The binder covered a long helix on the Mu-like prophage protein Com from Acidovorax, together with a neighbouring stretch near the target's N-terminus.

Target sequence: MTVLDDASIELPCPHCQQAIKERLGKLKLSPRITCPRCRRTSEVKPEELQRATHKLTQAFANIQQSLARLGR

Starting minibinder, 85 residues: MGLPSPRRIVKDTLARNVEATKSEDGARAVANMIIDALEKDHPDDPDAREFVRNLKNFAANPELAMELPKVAKIMMAQLGVPTND

In silico complex, binder last:
Amino acid sequence: MTVLDDASIELPCPHCQQAIKERLGKLKLSPRITCPRCRRTSEVKPEELQRATHKLTQAFANIQQSLARLGR
Amino acid sequence: MGLPSPRRIVKDTLARNVEATKSEDGARAVANMIIDALEKDHPDDPDAREFVRNLKNFAANPELAMELPKVAKIMMAQLGVPTND
């Protein structure tokens, strides 16, 4: 269970530009987004998902580690 | 009676502002309060400087900033701050 599985990203719908928010844990299992406005389904490119996942994972880890160091 | 430690500053600021941290704007404000307090009270503490750097990175990057409420929740859990959820 990683903190990142609950994290979300926002992606614009390629058709109507509606912001689509999806959990990264869901996107790792099924990299498809469904727009709530136009109801079209698009696929998130693997490299975009991996980059967003890595960026968020690193940022969360850095916060947790530096917080742990503050009061030892 | 000295200055509160960096960890105490973070913990107390979060505890006073639990509801504010539930929105991106409020969590950003709380992050800035923590940054300001640490830079004022512990400007030369290398651990506090590293933590401040990480908070600034979250606040300055739009993709990361939208997760600031989640960051606050994680920090409160790590520090033992009770929430009212």
């Amino acid at each position: 269970m990683t903190v990142l599985d609950d994290a979300s990203i926002e992606l614009p719908c390629p058709h109507c530009q509606q912001a689509i928010k999806e959990r990264l844990g869901k996107l790792k299992l099924s990299p498809r987004i469904t727009c709530p406005r136009c109801r079209r389904t698009s696929e998130v490119k693997p490299e975009e998902l991996q980059r967003a996942t890595h960026k968020l994972t690193q940022a969360f880890a850095n916060i947790q580690q530096s917080l742990a160091r503050l009061g030892r | 009676m000295g200055l509160p430690s960096p960890r105490r500053i973070v913990k107390d600021t979060l505890a006073r502002n639990v509801e504010a941290t539930k929105s991106e704007d409020g969590a950003r404000a709380v992050a800035n309060m923590i940054i300001d307090a640490l830079e004022k009270d512990h400007p030369d503490d290398p651990d506090a400087r590293e933590f401040v750097r990480n908070l600034k990175n979250f606040a300055a990057n739009p993709e990361l900033a939208m997760e600031l409420p989640k960051v606050a929740k994680i920090m409160m859990a790590q520090l033992g701050v009770p929430t009212n959820d």

The target helix presented a nonpolar stripe of L56, A59, F60, I63, L67 and L70, flanked by the positively charged K55 and R69. Binder helices 3 and 4 covered most of this stripe, and helix 4 also reached target V3, D6, A7, S8 and E10. All structures and outcomes here were computed, so experiments might show different effects on binding.

## Variant 1: F51L and I74L

In the starting design, binder F51 lay against target I63, S66, L67 and L70, and I74 against target V3, F60 and Q64. Making both leucine left predicted affinity about the same. L51 kept only target S66, and L74 lost target V3. The contacts did not explain why these losses were tolerated.

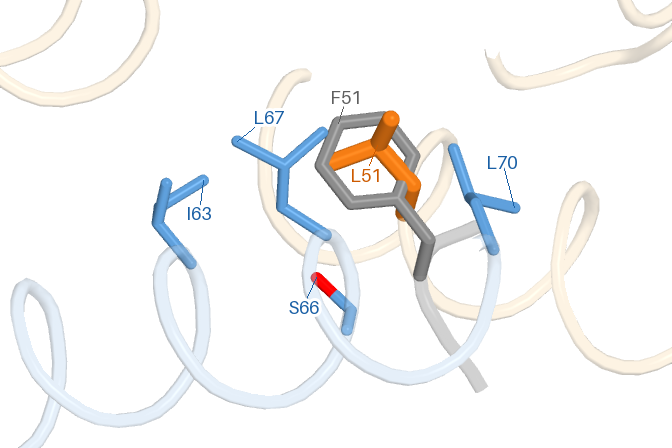
F51L beside target I63, S66, L67 and L70, with the old side chain gray, the new one orange and target residues blue. Only one of the repeated predictions is pictured each time, with dashes for its possible hydrogen bonds; some don't hold up in repeat predictions, and the text doesn't count them.

## Variant 2: E67Y

Tyrosine replaced binder E67 on helix 4, which touched target A7 and hydrogen-bonded to the S8 backbone. Predicted affinity held steady. The ring met target A7, L56 and F60 but gave up the hydrogen bond, possibly an even trade.

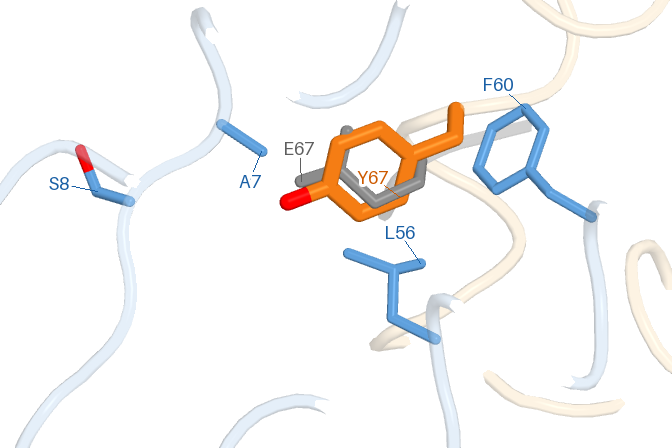
E67Y with target A7, S8, L56 and F60.

## Variant 3: M66N and K70N

Binder M66 rested on target E10, and K70 on target V3, D6 and F60. With asparagine at both positions, predicted affinity hardly moved. N66 only grazed target K21, while N70 retained target V3 and F60, suggesting that neither long side chain was essential here.

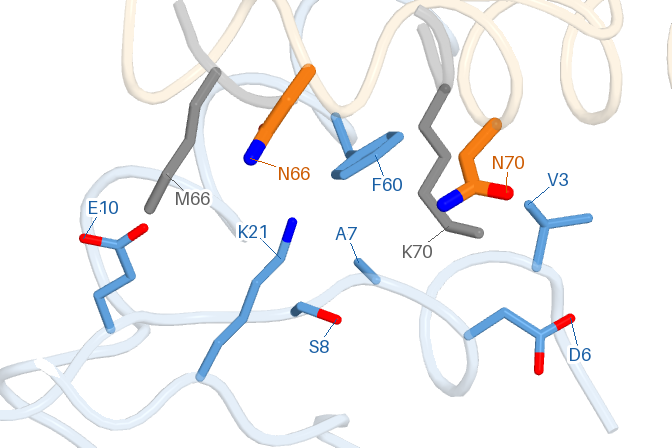
K70N and M66N near target V3, D6, E10, K21 and F60.

## Variant 4: V10I and N54Y

These changes replaced binder V10, which brushed target L67 and L70, and N54, which touched target I63 and hydrogen-bonded to S66 and the N62 backbone. Predicted affinity stayed level. I10 settled against target L67, and Y54 against target N62 and S66. Packing by the larger side chains may have offset the lost hydrogen bonds.

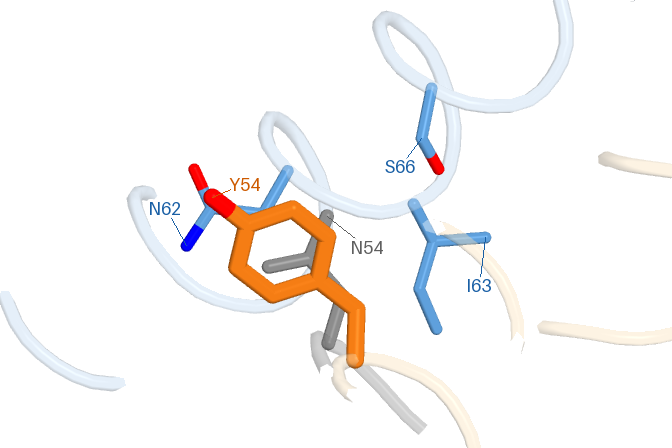
N54Y beside target N62, I63 and S66.

## Variant 5: F51Y and M66Y

Tyrosines replaced binder F51, on the target's nonpolar stripe, and M66, next to target E10. The pair made little difference to predicted affinity. Y51 lost target I63, while Y66 added target K21, so loss and gain perhaps cancelled.

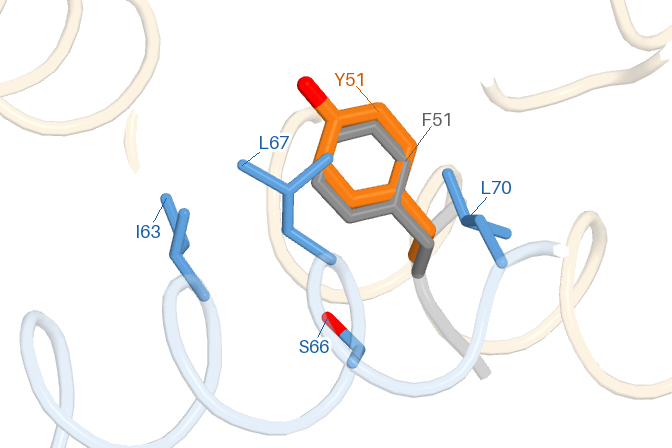
F51Y with target I63, S66, L67 and L70.

## Variant 6: E67Y and K70H

Binder E67, beside target A7 and S8, became tyrosine, and K70, against target V3, D6 and F60, became histidine. Predicted affinity was essentially unchanged. This time Y67 reached target L56 and F60 while keeping the hydrogen bond to S8. H70 touched only target F60, which may have offset any benefit.

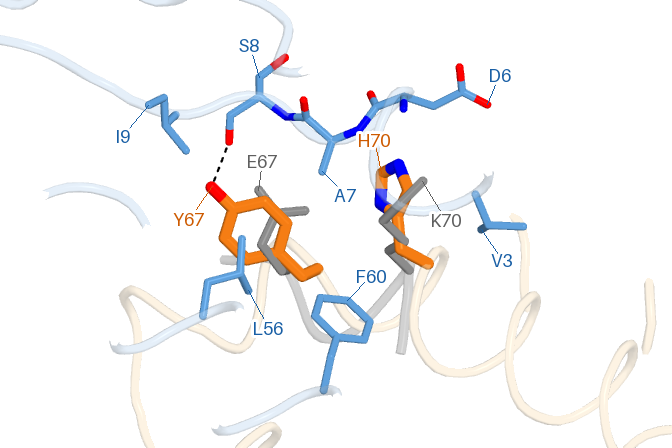
E67Y and K70H near target V3, D6, A7, S8, L56 and F60.

## Variant 7: E67N and K70L

Asparagine replaced binder E67 at target A7 and S8, and leucine replaced K70 at target V3, D6 and F60. Predicted affinity rose sharply, and this variant displaced the start as the running best.

N67 preserved the contact with target A7 and the backbone hydrogen bond, while binder L70 lay against target D6, A7 and F60. Burying a charge costs energy because it strips away bound water, so neutral side chains plausibly suited this partly nonpolar patch. Leucine may also have fitted it better than asparagine or histidine had, although neither change was tested alone.

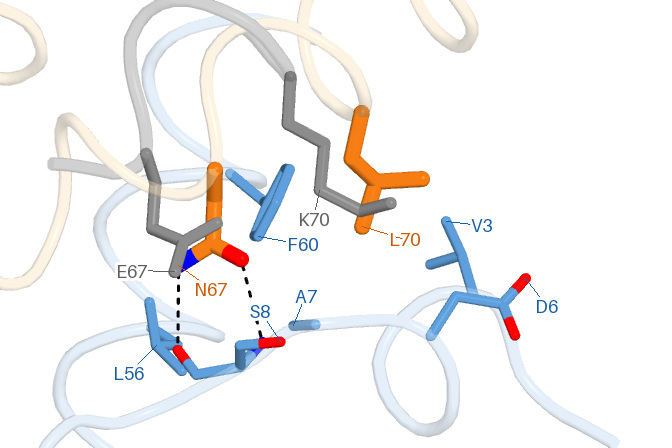
K70L and E67N with target V3, D6, A7, S8, L56 and F60.

## Variant 8: E50Q and E63I

In the new running best, binder E50 touched target S66 and formed a salt bridge with target R69, while E63 paired with target K55. Changing them to glutamine and isoleucine, respectively, made predicted affinity fall steeply. Q50 scarcely reached target S66, and binder I63 had no lasting contact. Losing the salt bridges was the likely cause, though their shares could not be separated.

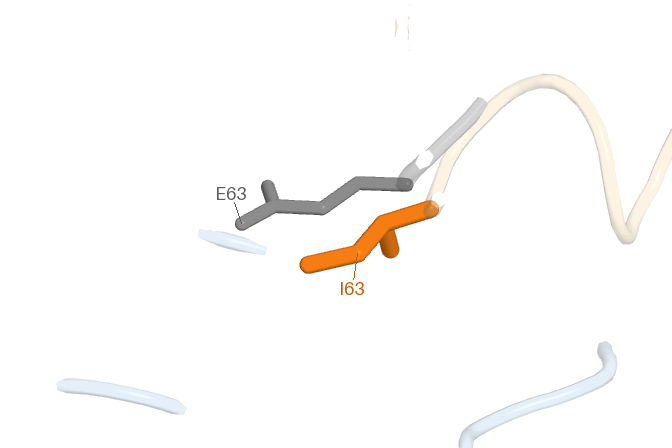
E63I, with the old binder overlaid on the new pose and no target residue near enough to draw.

## Variant 9: E50H and N67L

Histidine replaced binder E50, the partner of target R69, and leucine replaced N67, which bonded to the target's S8 backbone. Predicted affinity fell far below that of the running best. H50 kept only target S66, and binder L67 met target A7, L56 and F60 without a hydrogen bond. Variant 2 had tolerated losing that bond, so suspicion fell more on the missing charge at position 50.

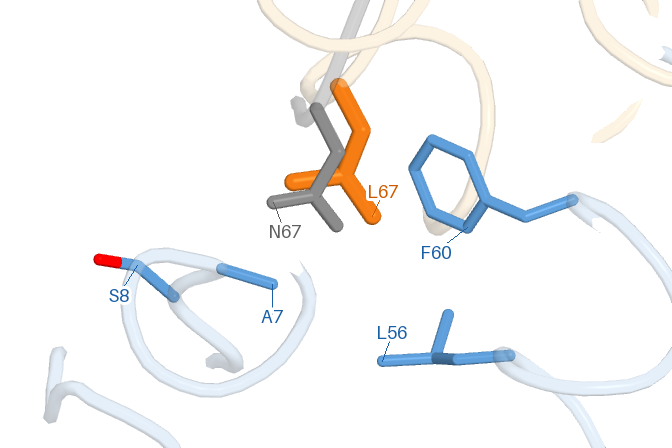
N67L beside target A7, S8, L56 and F60.

## Variant 10: M66E and I74M

Binder M66, by now spanning target S8, I9, E10 and K21, became glutamate, and I74, on target V3, F60 and Q64, became methionine. Predicted affinity fell. E66 formed a salt bridge with target K21 but left the other strand residues, while M74 exchanged target V3 for I63. One charge pair may have been poor compensation for the lost packing.

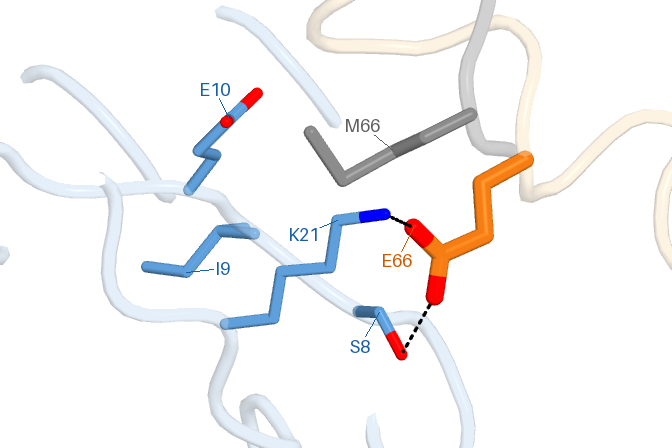
M66E with target S8, I9, E10 and K21.

## Variant 11: P6A and V71A

Binder P6 on helix 1 touched target L70, and V71 on helix 4 touched target F60. Alanine at both left predicted affinity much as it was. Each kept its contact, so small side chains apparently sufficed.

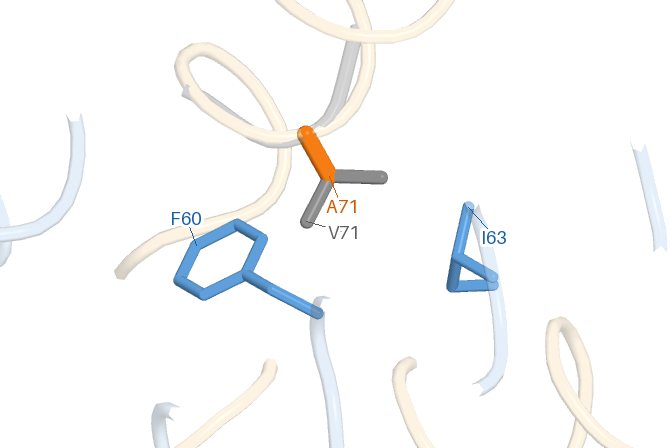
V71A near target F60 and I63.

## Variant 12: N61D

Aspartate replaced binder N61, a loop residue between helices 3 and 4 that only skimmed target K55. Predicted affinity rose, and the change was carried forward. D61 formed a salt bridge with that lysine. Because aspartate adds a negative charge with little difference in shape, this single change pointed to charge pairing as the reason.

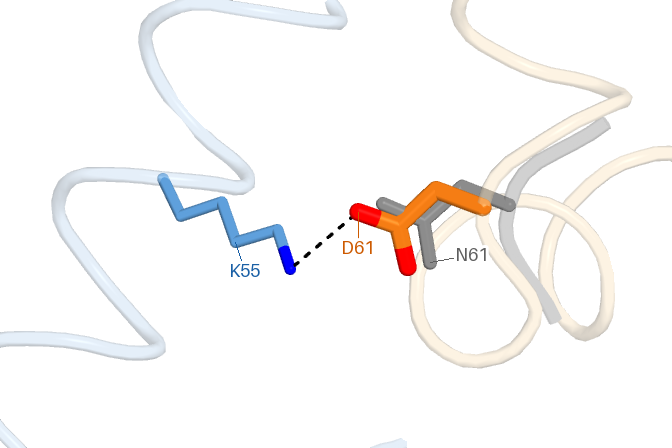
N61D beside target K55.

## Variant 13: M1S and V71A

Binder M1, which had no stable target contact, became serine, and V71, now against target F60 and I63, became alanine. A rise in predicted affinity brought both changes into the running best. S1 still had no steady partner, A71 kept target F60, and binder L55 regained target I63. The smaller side chain may have let the helices settle, but V71A had brought no gain alongside P6A, so the cause remained uncertain.

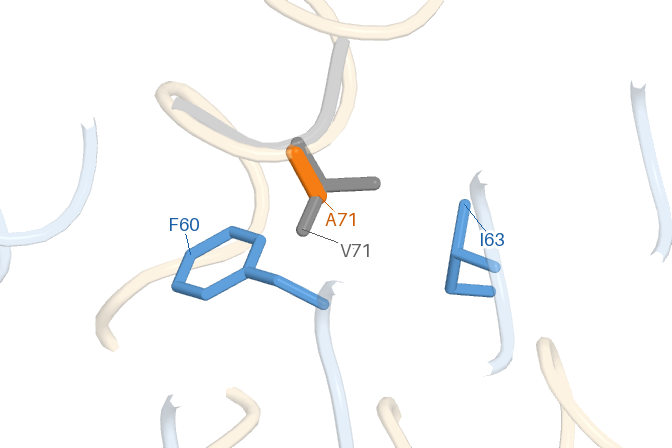
V71A with target F60 and I63.

## Variant 14: I74M and T83S

Methionine replaced binder I74 at target V3, F60 and Q64, and serine replaced T83, a loop residue without a regular target partner. Predicted affinity neither rose nor fell appreciably. S83 stayed off the interface, and M74 gained target I63 as binder L55 lost it, probably just redistributing the packing.

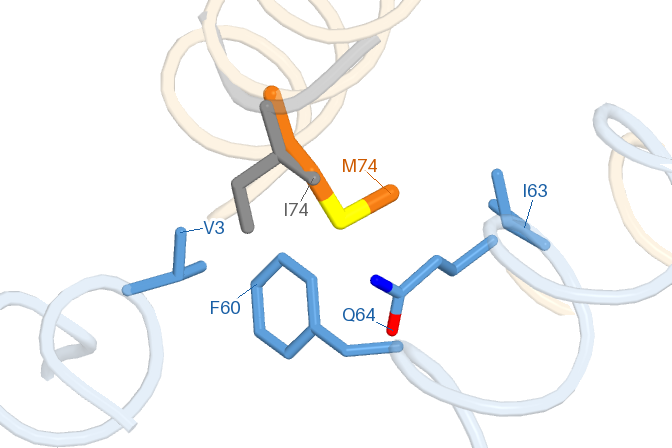
I74M among target V3, F60, I63 and Q64.

## Variant 15: V10L and A48G

Binder V10, lightly touching target L67 and L70, became leucine, and A48, just reaching target L70, became glycine. Predicted affinity remained similar. L10 made firmer contact with target L67, and G48 stayed marginal, suggesting that this edge offered little to gain.

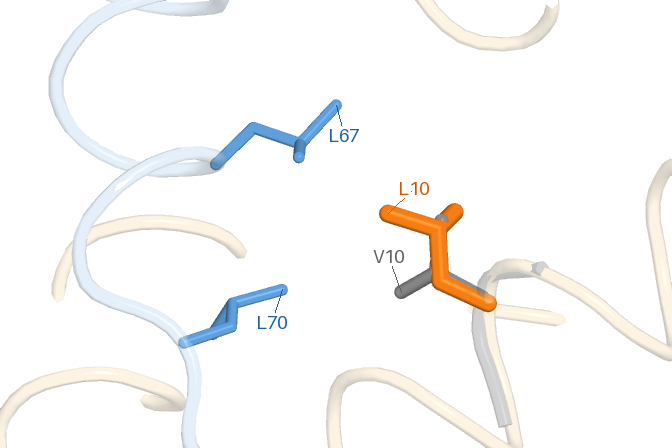
V10L beside target L67 and L70.

## Variant 16: N54L

Leucine took the place of binder N54 on helix 3, which hydrogen-bonded to target S66 and the N62 backbone. There was no clear shift in predicted affinity. L54 retained packing against target N62 and I63 without either bond. As with N54Y, the bonds seemed dispensable, perhaps because water could satisfy the same groups.

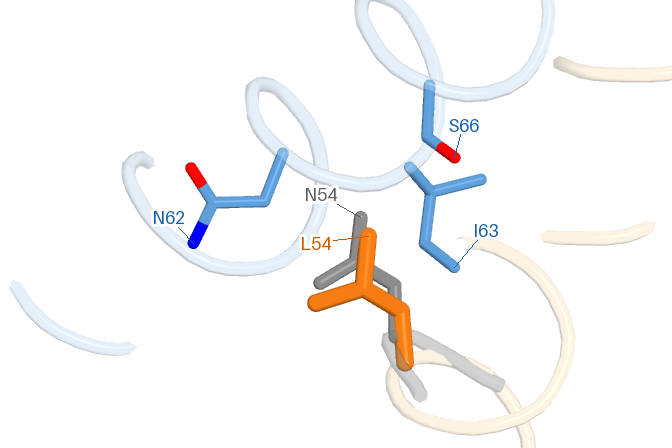
N54L with target N62, I63 and S66.

## What the predictions favored

Variant 13 was the best overall, with predicted affinity far above the start and a confidently modelled interface. It carried M1S, N61D, E67N, K70L and V71A.

Final sequence: SGLPSPRRIVKDTLARNVEATKSEDGARAVANMIIDALEKDHPDDPDAREFVRNLKNFAADPELAMNLPLAAKIMMAQLGVPTND

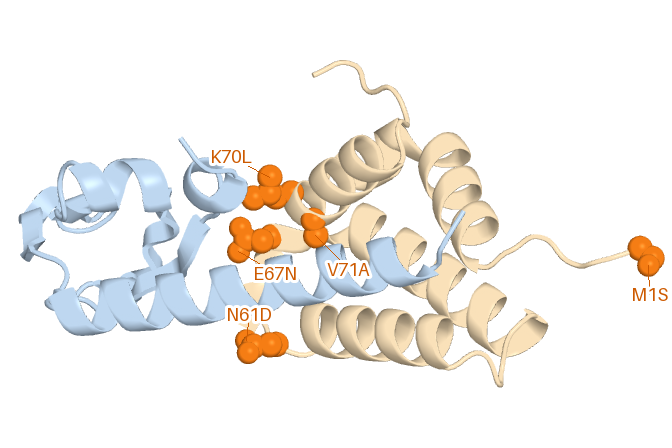
The final complex, with the target pale blue, the binder pale orange and side chains that differ from the start as orange spheres.

The predictions favored a nonpolar centre, with binder F51, L55, F58, L64, I74, M75 and L79 covering the target helix, although only positions 51 and 74 of these were varied. Near target A7 and F60, the preferred binder combination was leucine at 70 and a neutral, hydrogen-bonding asparagine at 67. Alanine was enough at 71, and position 54 did not need its hydrogen bonds.

At the rim, the predictions favored acidic binder residues: D61 facing target K55, E63 facing target R51 and K55, and E50 near target S66, though its bridge to target R69 was absent from the final model. They argued against removing the acids at binder positions 50 and 63, placing leucine at 67, or trading M66's broad strand contact for glutamate, with the caution that each of these came paired with another change.